# An antibody Fv against a DUF5678 protein

The surface this antibody covers combines helices, strands and the C-terminal tail of a DUF5678 domain-containing protein from the Microgenomates group. All structures and binding effects here are model predictions, and experiments might disagree.

Target, possibly one domain of the protein: MLIRVITMKDNTDKLIDKLLSGKAAKKYQGKQVVIIAGKAHILPDNDKASVELVNKLEKKYPKQIPHLLFVPRPETYIL

Starting design: VH: EVQLVESGGGLVQPGGSLRLSCAASGFTVRGFAIHWVRQAPGKGLEWVAATFQLFSLTTYADSVKGRFTISADTSKNTAYLQMNSLRAEDTAVYYCARSSGGAYNYMGYWGQGTLVTVSS VL: DIQMTQSPSSLSASVGDRVTITCRASQSISYLLAWYQQKPGKAPKLLIYSASYLASGVPSRFSGSRSGTDFTLTISSLQPEDFATYYCQQNYSGYTFGQGTKVEIK

The predicted pose of the binder on its target:
Amino acid sequence: MLIRVITMKDNTDKLIDKLLSGKAAKKYQGKQVVIIAGKAHILPDNDKASVELVNKLEKKYPKQIPHLLFVPRPETYIL
Amino acid sequence: EVQLVESGGGLVQPGGSLRLSCAASGFTVRGFAIHWVRQAPGKGLEWVAATFQLFSLTTYADSVKGRFTISADTSKNTAYLQMNSLRAEDTAVYYCARSSGGAYNYMGYWGQGTLVTVSS
Amino acid sequence: DIQMTQSPSSLSASVGDRVTITCRASQSISYLLAWYQQKPGKAPKLLIYSASYLASGVPSRFSGSRSGTDFTLTISSLQPEDFATYYCQQNYSGYTFGQGTKVEIK
Repeated sequence: MLIRVITMKDNTDKLIDKLLSGKAAKKYQGKQVVIIAGKAHILPDNDKASVELVNKLEKKYPKQIPHLLFVPRPETYIL
Repeated sequence: EVQLVESGGGLVQPGGSLRLSCAASGFTVRGFAIHWVRQAPGKGLEWVAATFQLFSLTTYADSVKGRFTISADTSKNTAYLQMNSLRAEDTAVYYCARSSGGAYNYMGYWGQGTLVTVSS
Repeated sequence: DIQMTQSPSSLSASVGDRVTITCRASQSISYLLAWYQQKPGKAPKLLIYSASYLASGVPSRFSGSRSGTDFTLTISSLQPEDFATYYCQQNYSGYTFGQGTKVEIK
């Protein structure tokens, strides 16, 4: 019997695609986001708080790779 | 306002070493992704390395892994590219670039470039 | 290792023409693609980020789109100042540039 294991990479790719497709939920729009273990977390507008959050997530998921990305606002499409 | 100025390029023999500097002004280097991108004469752009000091993230192109080291000195607001074991194919104009806004994926600000020539 | 295949290598067009440049990724990269413009003797300039969003100060005649792993830069009405080489770049895994497209004005 072959068992397929869905990897966290597959969930991460789907989440990135959803966030960047122009269909991201409003709370993410214009935000810096870290994706780890298939979940998106909004980084605060404060550098110290952002580092604290990323450090907590890396400790919680020590074998997962975090992905940092910016989610555009739809209005930034025009200059 | 935001400026990046590369320096340290020059002529070096194969197997030699060179350190490039990227002096930044108008922003704090620690808070942004800093990239090195090179362009051989008459050729296209090739990404070399990036560092995001705030999150302790550093990444290299496969072509330079083990030979090049990207770093930054926050007190001097300067990023560096240490290049060892240089080869003729490393001959290029080297640009440093800063990420756009707070997003580390896109290079919105670029320096003027510094030429590295690796030749006997 | 993600490869970006850019086409054409060069093109020649008249002022006012619609110009289309394409880039194909060797695997899915989501929307994580940028377009850069480079004029001779100058550093590159960011035009498009996240496949379709204009960078600050970029004229609205520039646009970008995605269809699967195929990405398109369009200049709706070519201007004399658009003479340059254009590069796509993926930033899904590493930062791989395409080979470039040189746009020449007739």

Numbering is sequential along each chain. Every candidate changes the running best, initially the starting design, and is compared with it.

## CDR-H2 and CDR-L2

Problem: Heavy-chain Phe55 packs against target Ser50, Val51, Val54 and Leu68. What is your call on p.Phe55Tyr: keep, cut or indifferent?

Solution: Cut; predicted binding worsens. No reliable pose emerges, so any cost of adding a hydroxyl to this mostly nonpolar patch is conjecture.

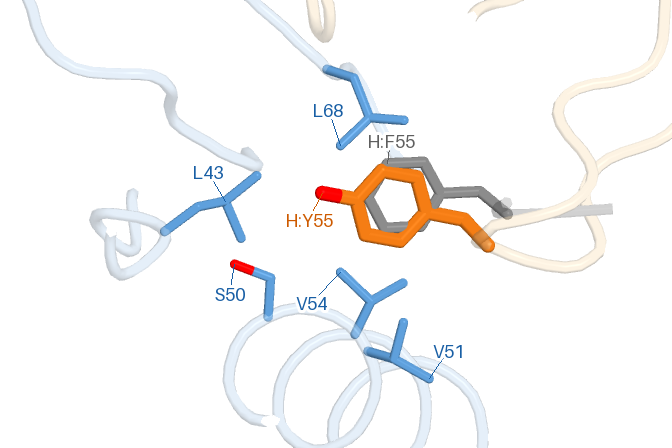
Heavy-chain p.Phe55Tyr near target Ser50, Val51, Val54 and Leu68, with the old side chain gray, the new orange and target residues blue. Throughout, dashed lines are the polar contacts of just the one model drawn; the description keeps to bonds found in a majority of the models.

Problem: Light-chain Leu54 rests on target Leu79. How would you characterise the impact of p.Leu54Asn on the bound state?

Solution: The modelled bound state is essentially unaltered. Asn54 only grazes target Thr76 and Tyr77, suggesting that the leucine contact matters little. Leu54 stays.

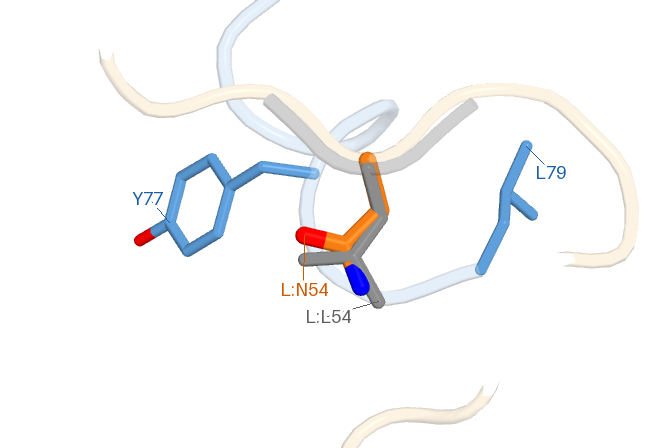
Light-chain p.Leu54Asn near target Tyr77 and Leu79.

Problem: Light-chain Ser52 lies against target Tyr77. Might the p.Ser52Phe variant bind more poorly?

Solution: Yes, poorer binding is expected. The ring may be too bulky, though no dependable pose shows this.

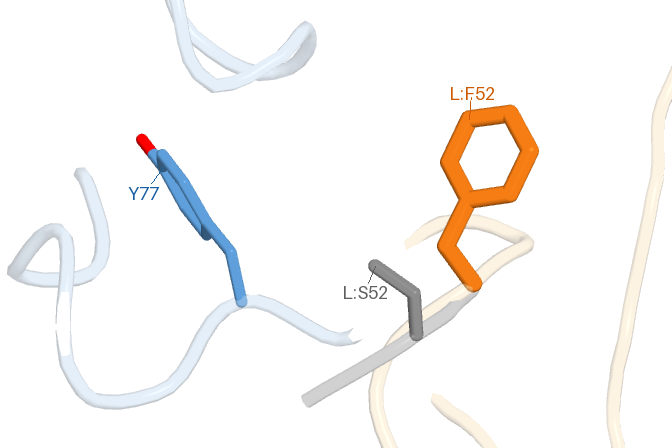
Light-chain p.Ser52Phe near target Tyr77.

## Interface tyrosines

Problem: Heavy-chain Tyr104 packs on target Leu68. Is the antibody a worse binder after p.Tyr104Phe?

Solution: Yes, it is predicted to bind worse, and its placement becomes uncertain. Only the hydroxyl is removed, so it may matter, although the contacts reveal no partner for it.

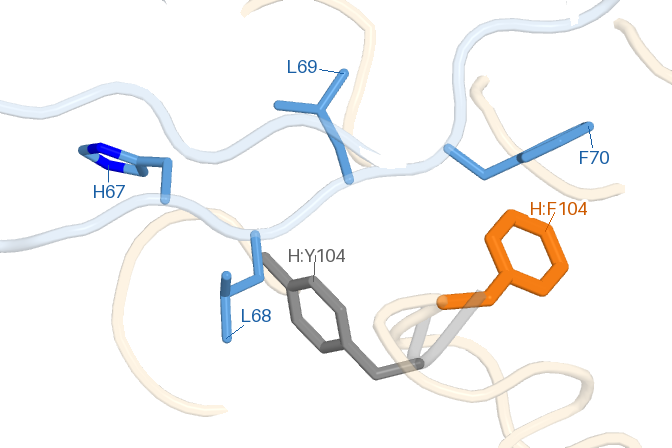
Heavy-chain p.Tyr104Phe near target His67, Leu68, Leu69 and Phe70.

Problem: Light-chain Tyr31 covers target Asp17, Leu20 and Ser21. Is binding better after p.Tyr31Ile, or not?

Solution: Not; it is predicted to be far worse, with no trustworthy pose. Isoleucine branches next to the backbone, which may fit poorly against this helix.

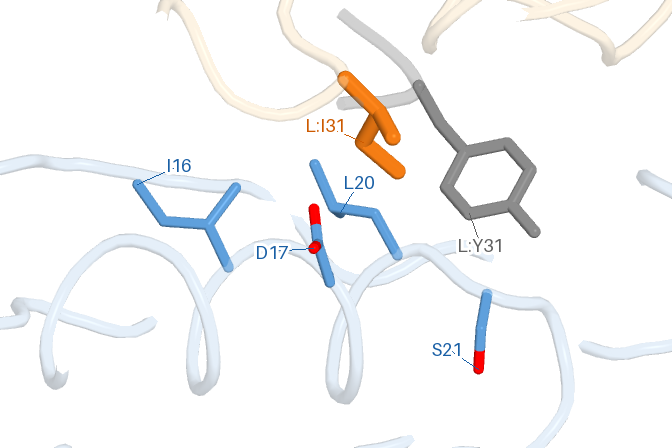
Light-chain p.Tyr31Ile near target Asp17, Leu20 and Ser21.

Problem: Light-chain Tyr53 packs against target Pro72 and Tyr77. Does p.Tyr53Asn strengthen binding?

Solution: No, computed binding gets much weaker, and the pose is unresolved. A small amide probably cannot replace an aromatic face against these rings.

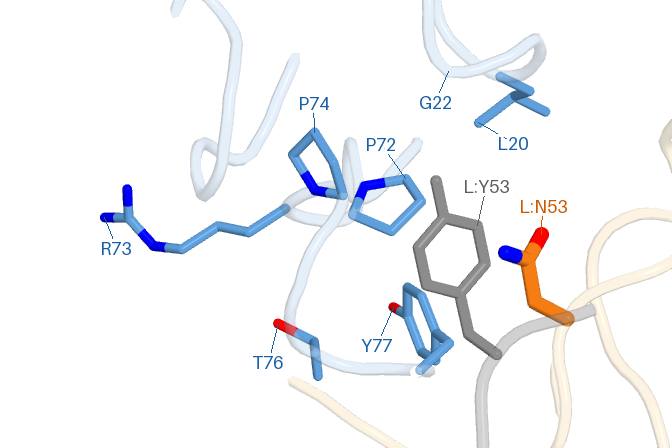
Light-chain p.Tyr53Asn near target Leu20, Pro72 and Tyr77.

## Around target Leu68

Problem: Heavy-chain Leu57 just brushes target Leu68. Keep, cut or indifferent on p.Leu57Met?

Solution: Keep; predicted binding improves. Met57 packs on target Pro66 and Leu68, probably because its longer, flexible side chain reaches further. Light-chain Tyr92 also gains a hydrogen bond to target Lys9. This becomes the running best.

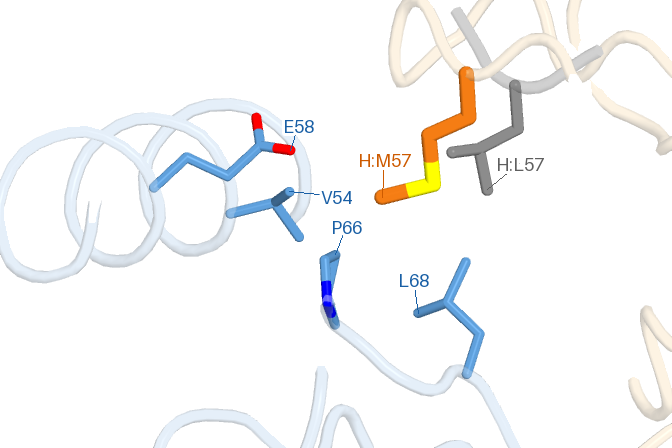
Heavy-chain p.Leu57Met near target Pro66 and Leu68.

Problem: With Met57 present, heavy-chain Phe55 still touches target Ser50, Val51, Val54 and Leu68. How does p.Phe55Tyr affect the bound state now?

Solution: The modelled bound state is destabilised. Tyr55 retains the packing and hydrogen-bonds to target Ser50, while light-chain Tyr53 gains a bond to the target Gly22 backbone. However, heavy-chain Met57, Gly102 and Ala103 lose their contacts with target Pro66, Gln32 and Phe70, respectively. Those losses may outweigh the gains.

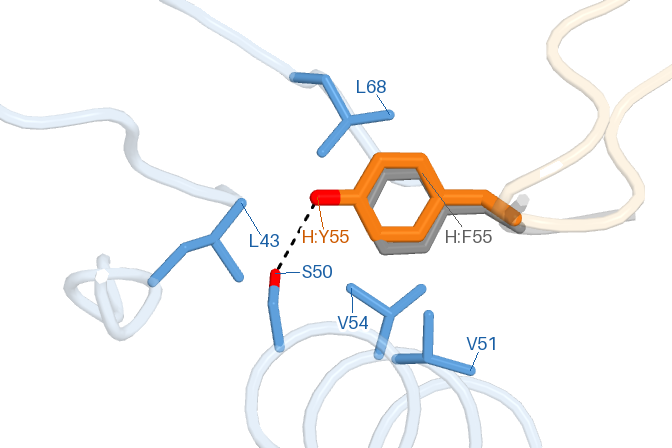
Heavy-chain p.Phe55Tyr near target Leu43, Ser50, Val51, Val54 and Leu68.

## The target's N-terminal helix

Problem: Light-chain Ser30 packs on target Ile16 and hydrogen-bonds to the side chain and backbone of target Asp17. Might p.Ser30Asp bind more poorly?

Solution: Yes, much poorer binding is expected. No credible pose emerges, but repulsion from target Asp13 and Asp17 is a plausible cause.

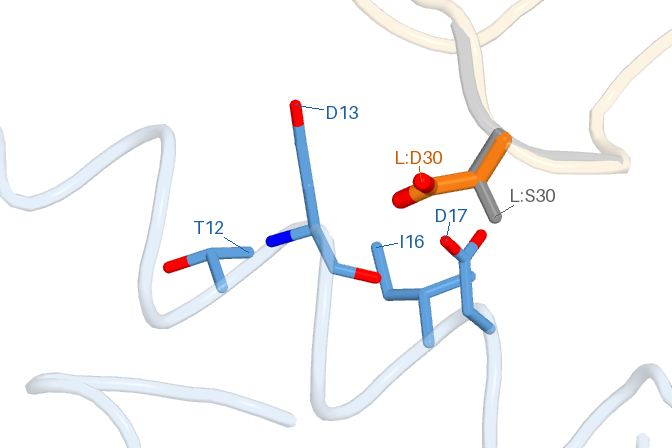
Light-chain p.Ser30Asp, laid onto the earlier design's pose, near target Asp13, Ile16 and Asp17.

Problem: Light-chain Tyr31 still lies over target Asp17, Leu20 and Ser21. Is the antibody a worse binder after p.Tyr31Leu?

Solution: No, it is predicted to bind better and becomes the running best. Leu31 covers the same residues. Light-chain Ser30 gains contacts with target Asp13, and Tyr53 with target Leu20, while light-chain Leu32 leaves target Leu20 and heavy-chain Ala103 leaves target Phe70. Leucine, branching further out than isoleucine, may let the loop settle better, although isoleucine was tried without Met57.

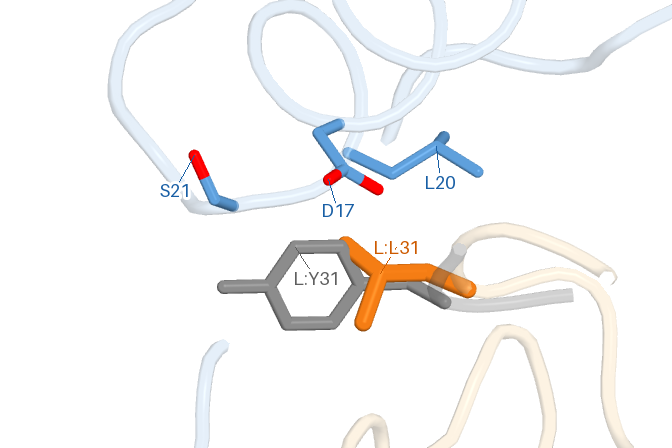
Light-chain p.Tyr31Leu near target Asp17, Leu20 and Ser21.

Problem: Light-chain Tyr92 hydrogen-bonds to target Lys9 and Asp13, packs on Asp13 and His67, and bonds to His67 through its backbone. Is binding better after p.Tyr92Gly, or not?

Solution: Not; the prediction is far worse. Gly92 scarcely reaches target His67, and light-chain Ser28 loses its backbone bond to target Lys9. The tyrosine appears to anchor the antibody across helix and strand.

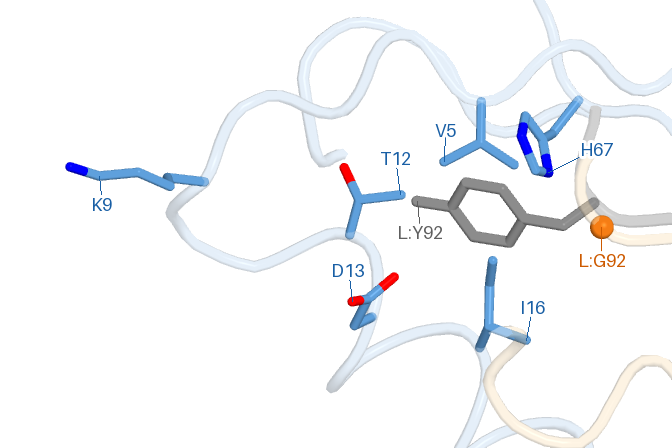
Light-chain p.Tyr92Gly near target Lys9, Asp13 and His67.

## The heavy-chain loops

Problem: In the design carrying light-chain Leu31, heavy-chain Phe55 still meets target Ser50, Val51, Val54 and Leu68. Does p.Phe55Tyr strengthen binding here?

Solution: No, predicted binding stays about the same. Tyr55 again hydrogen-bonds to target Ser50, this time without losses elsewhere. Burying the hydroxyl may offset what the bond earns, with the net cost depending on the surrounding design. Phe55 stays.

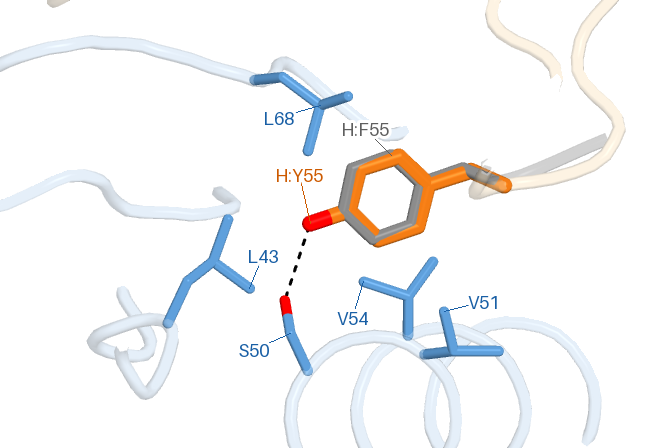
Heavy-chain p.Phe55Tyr near target Ser50, Val51, Val54 and Leu68.

Problem: Heavy-chain Tyr104 now packs on target Gln32 and Leu68. What is your call on p.Tyr104Leu?

Solution: Cut; computed binding worsens. Leu104 holds no lasting contact, light-chain Ser30 loses its packing on target Asp13, and light-chain Tyr92 loses its backbone bond to target His67. Since phenylalanine also fares worse, tyrosine's full reach or polar tip may be needed.

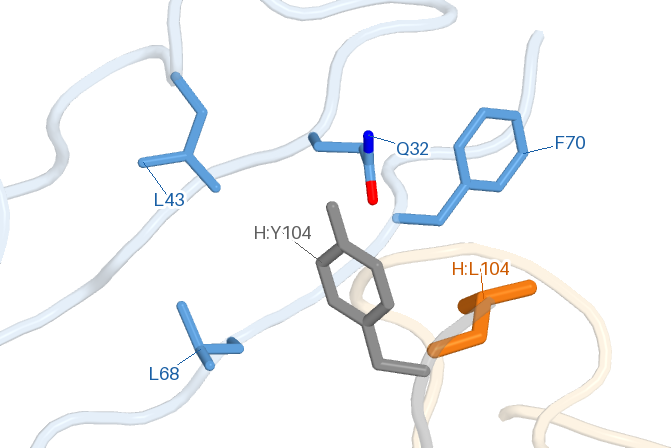
Heavy-chain p.Tyr104Leu near target Gln32, Leu68 and Phe70.

Problem: Heavy-chain Gly31 has no persistent target contact. How would you characterise the impact of p.Gly31Lys?

Solution: The modelled bound state is about as stable as before. Lys31 forms a salt bridge with target Asp47, but light-chain Tyr92 loses its backbone bond to target His67. The two may cancel, or the bridge may add little in competition with water. Gly31 stays.

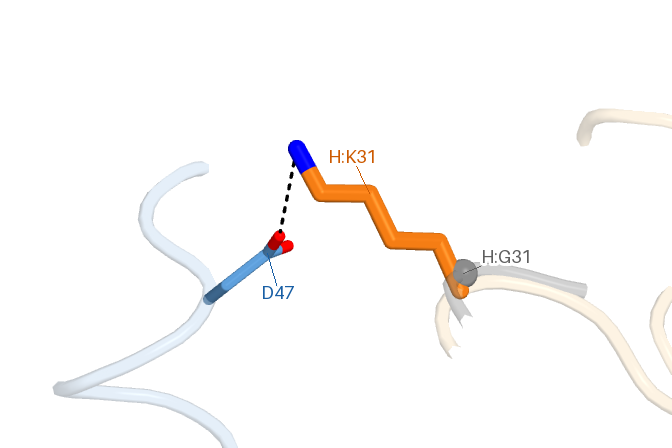
Heavy-chain p.Gly31Lys near target Asp47.

## Light-chain framework and CDR-L1

Problem: Light-chain Tyr49 lightly touches target Pro72 and Thr76. Might p.Tyr49His bind more poorly?

Solution: Yes, poorer binding is expected. His49 makes no stable contact, and heavy-chain Tyr104 loses its packing on target Gln32. The larger ring may support neighbouring loops.

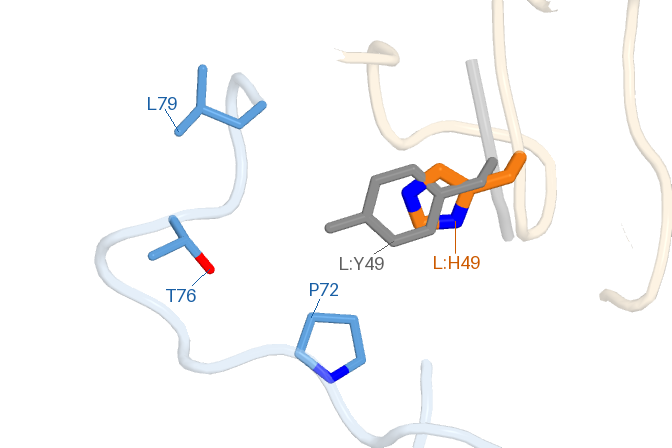
Light-chain p.Tyr49His near target Pro72, Thr76 and Leu79.

Problem: Light-chain Ser30 packs on target Asp13 and Ile16, and hydrogen-bonds to the Asp13 and Asp17 backbones and the Asp17 side chain. Is the antibody a worse binder after p.Ser30Ala?

Solution: No, it is predicted to bind better, and the change is kept. Ala30 retains the packing without those bonds. Light-chain Leu31 gains a backbone bond to target Asp17, light-chain Leu32 regains target Leu20, and heavy-chain Ala103 regains target Phe70, though light-chain Tyr53 leaves target Thr76. A small, uncharged methyl group probably seats the loop better than serine or aspartate.

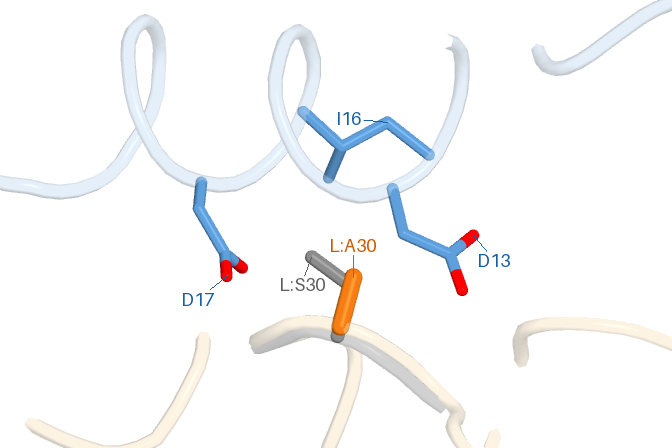
Light-chain p.Ser30Ala near target Asp13, Ile16 and Asp17.

## The whole interface

The overall best carries heavy-chain p.Leu57Met and light-chain p.Ser30Ala/p.Tyr31Leu. It is predicted to bind far better than the start, with a confidently modelled interface.

Final design: VH: EVQLVESGGGLVQPGGSLRLSCAASGFTVRGFAIHWVRQAPGKGLEWVAATFQLFSMTTYADSVKGRFTISADTSKNTAYLQMNSLRAEDTAVYYCARSSGGAYNYMGYWGQGTLVTVSS VL: DIQMTQSPSSLSASVGDRVTITCRASQSIALLLAWYQQKPGKAPKLLIYSASYLASGVPSRFSGSRSGTDFTLTISSLQPEDFATYYCQQNYSGYTFGQGTKVEIK

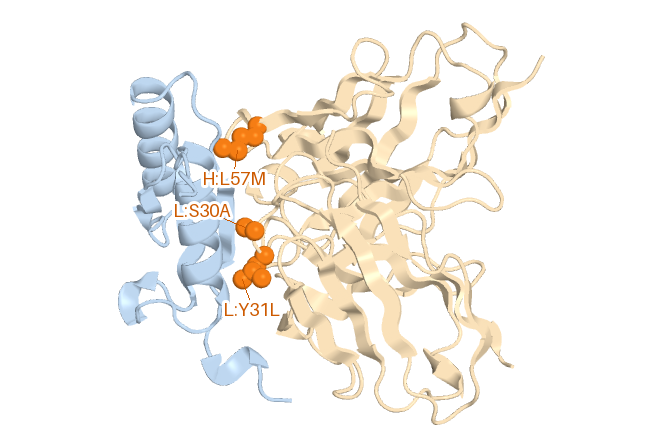
The final complex, with the target pale blue, the binder pale orange and side chains that differ from the start as orange spheres.

Along the target's N-terminal helix, the predictions favor compact nonpolar side chains: light-chain Ala30 against target Asp13 and Ile16, and Leu31 against target Leu20. Light-chain Tyr92 supplies both a ring and hydrogen bonds across target Lys9, Asp13 and His67. Light-chain Arg66 pairs with target Asp17, though no candidate tests it.

Around target Val54, Pro66 and Leu68, they favor hydrophobic packing from heavy-chain Phe55 and Met57. Tyrosine is preferred at heavy-chain 104, beside target Gln32, and at light-chain 49 and 53, beside target Pro72.

The predictions argue against shrinking those tyrosines, and against aspartate at light-chain 30, isoleucine at light-chain 31 or phenylalanine at light-chain 52. New polar contacts to target Ser50 or Asp47 bring no predicted gain, so well-fitted packing is the more promising route on this surface.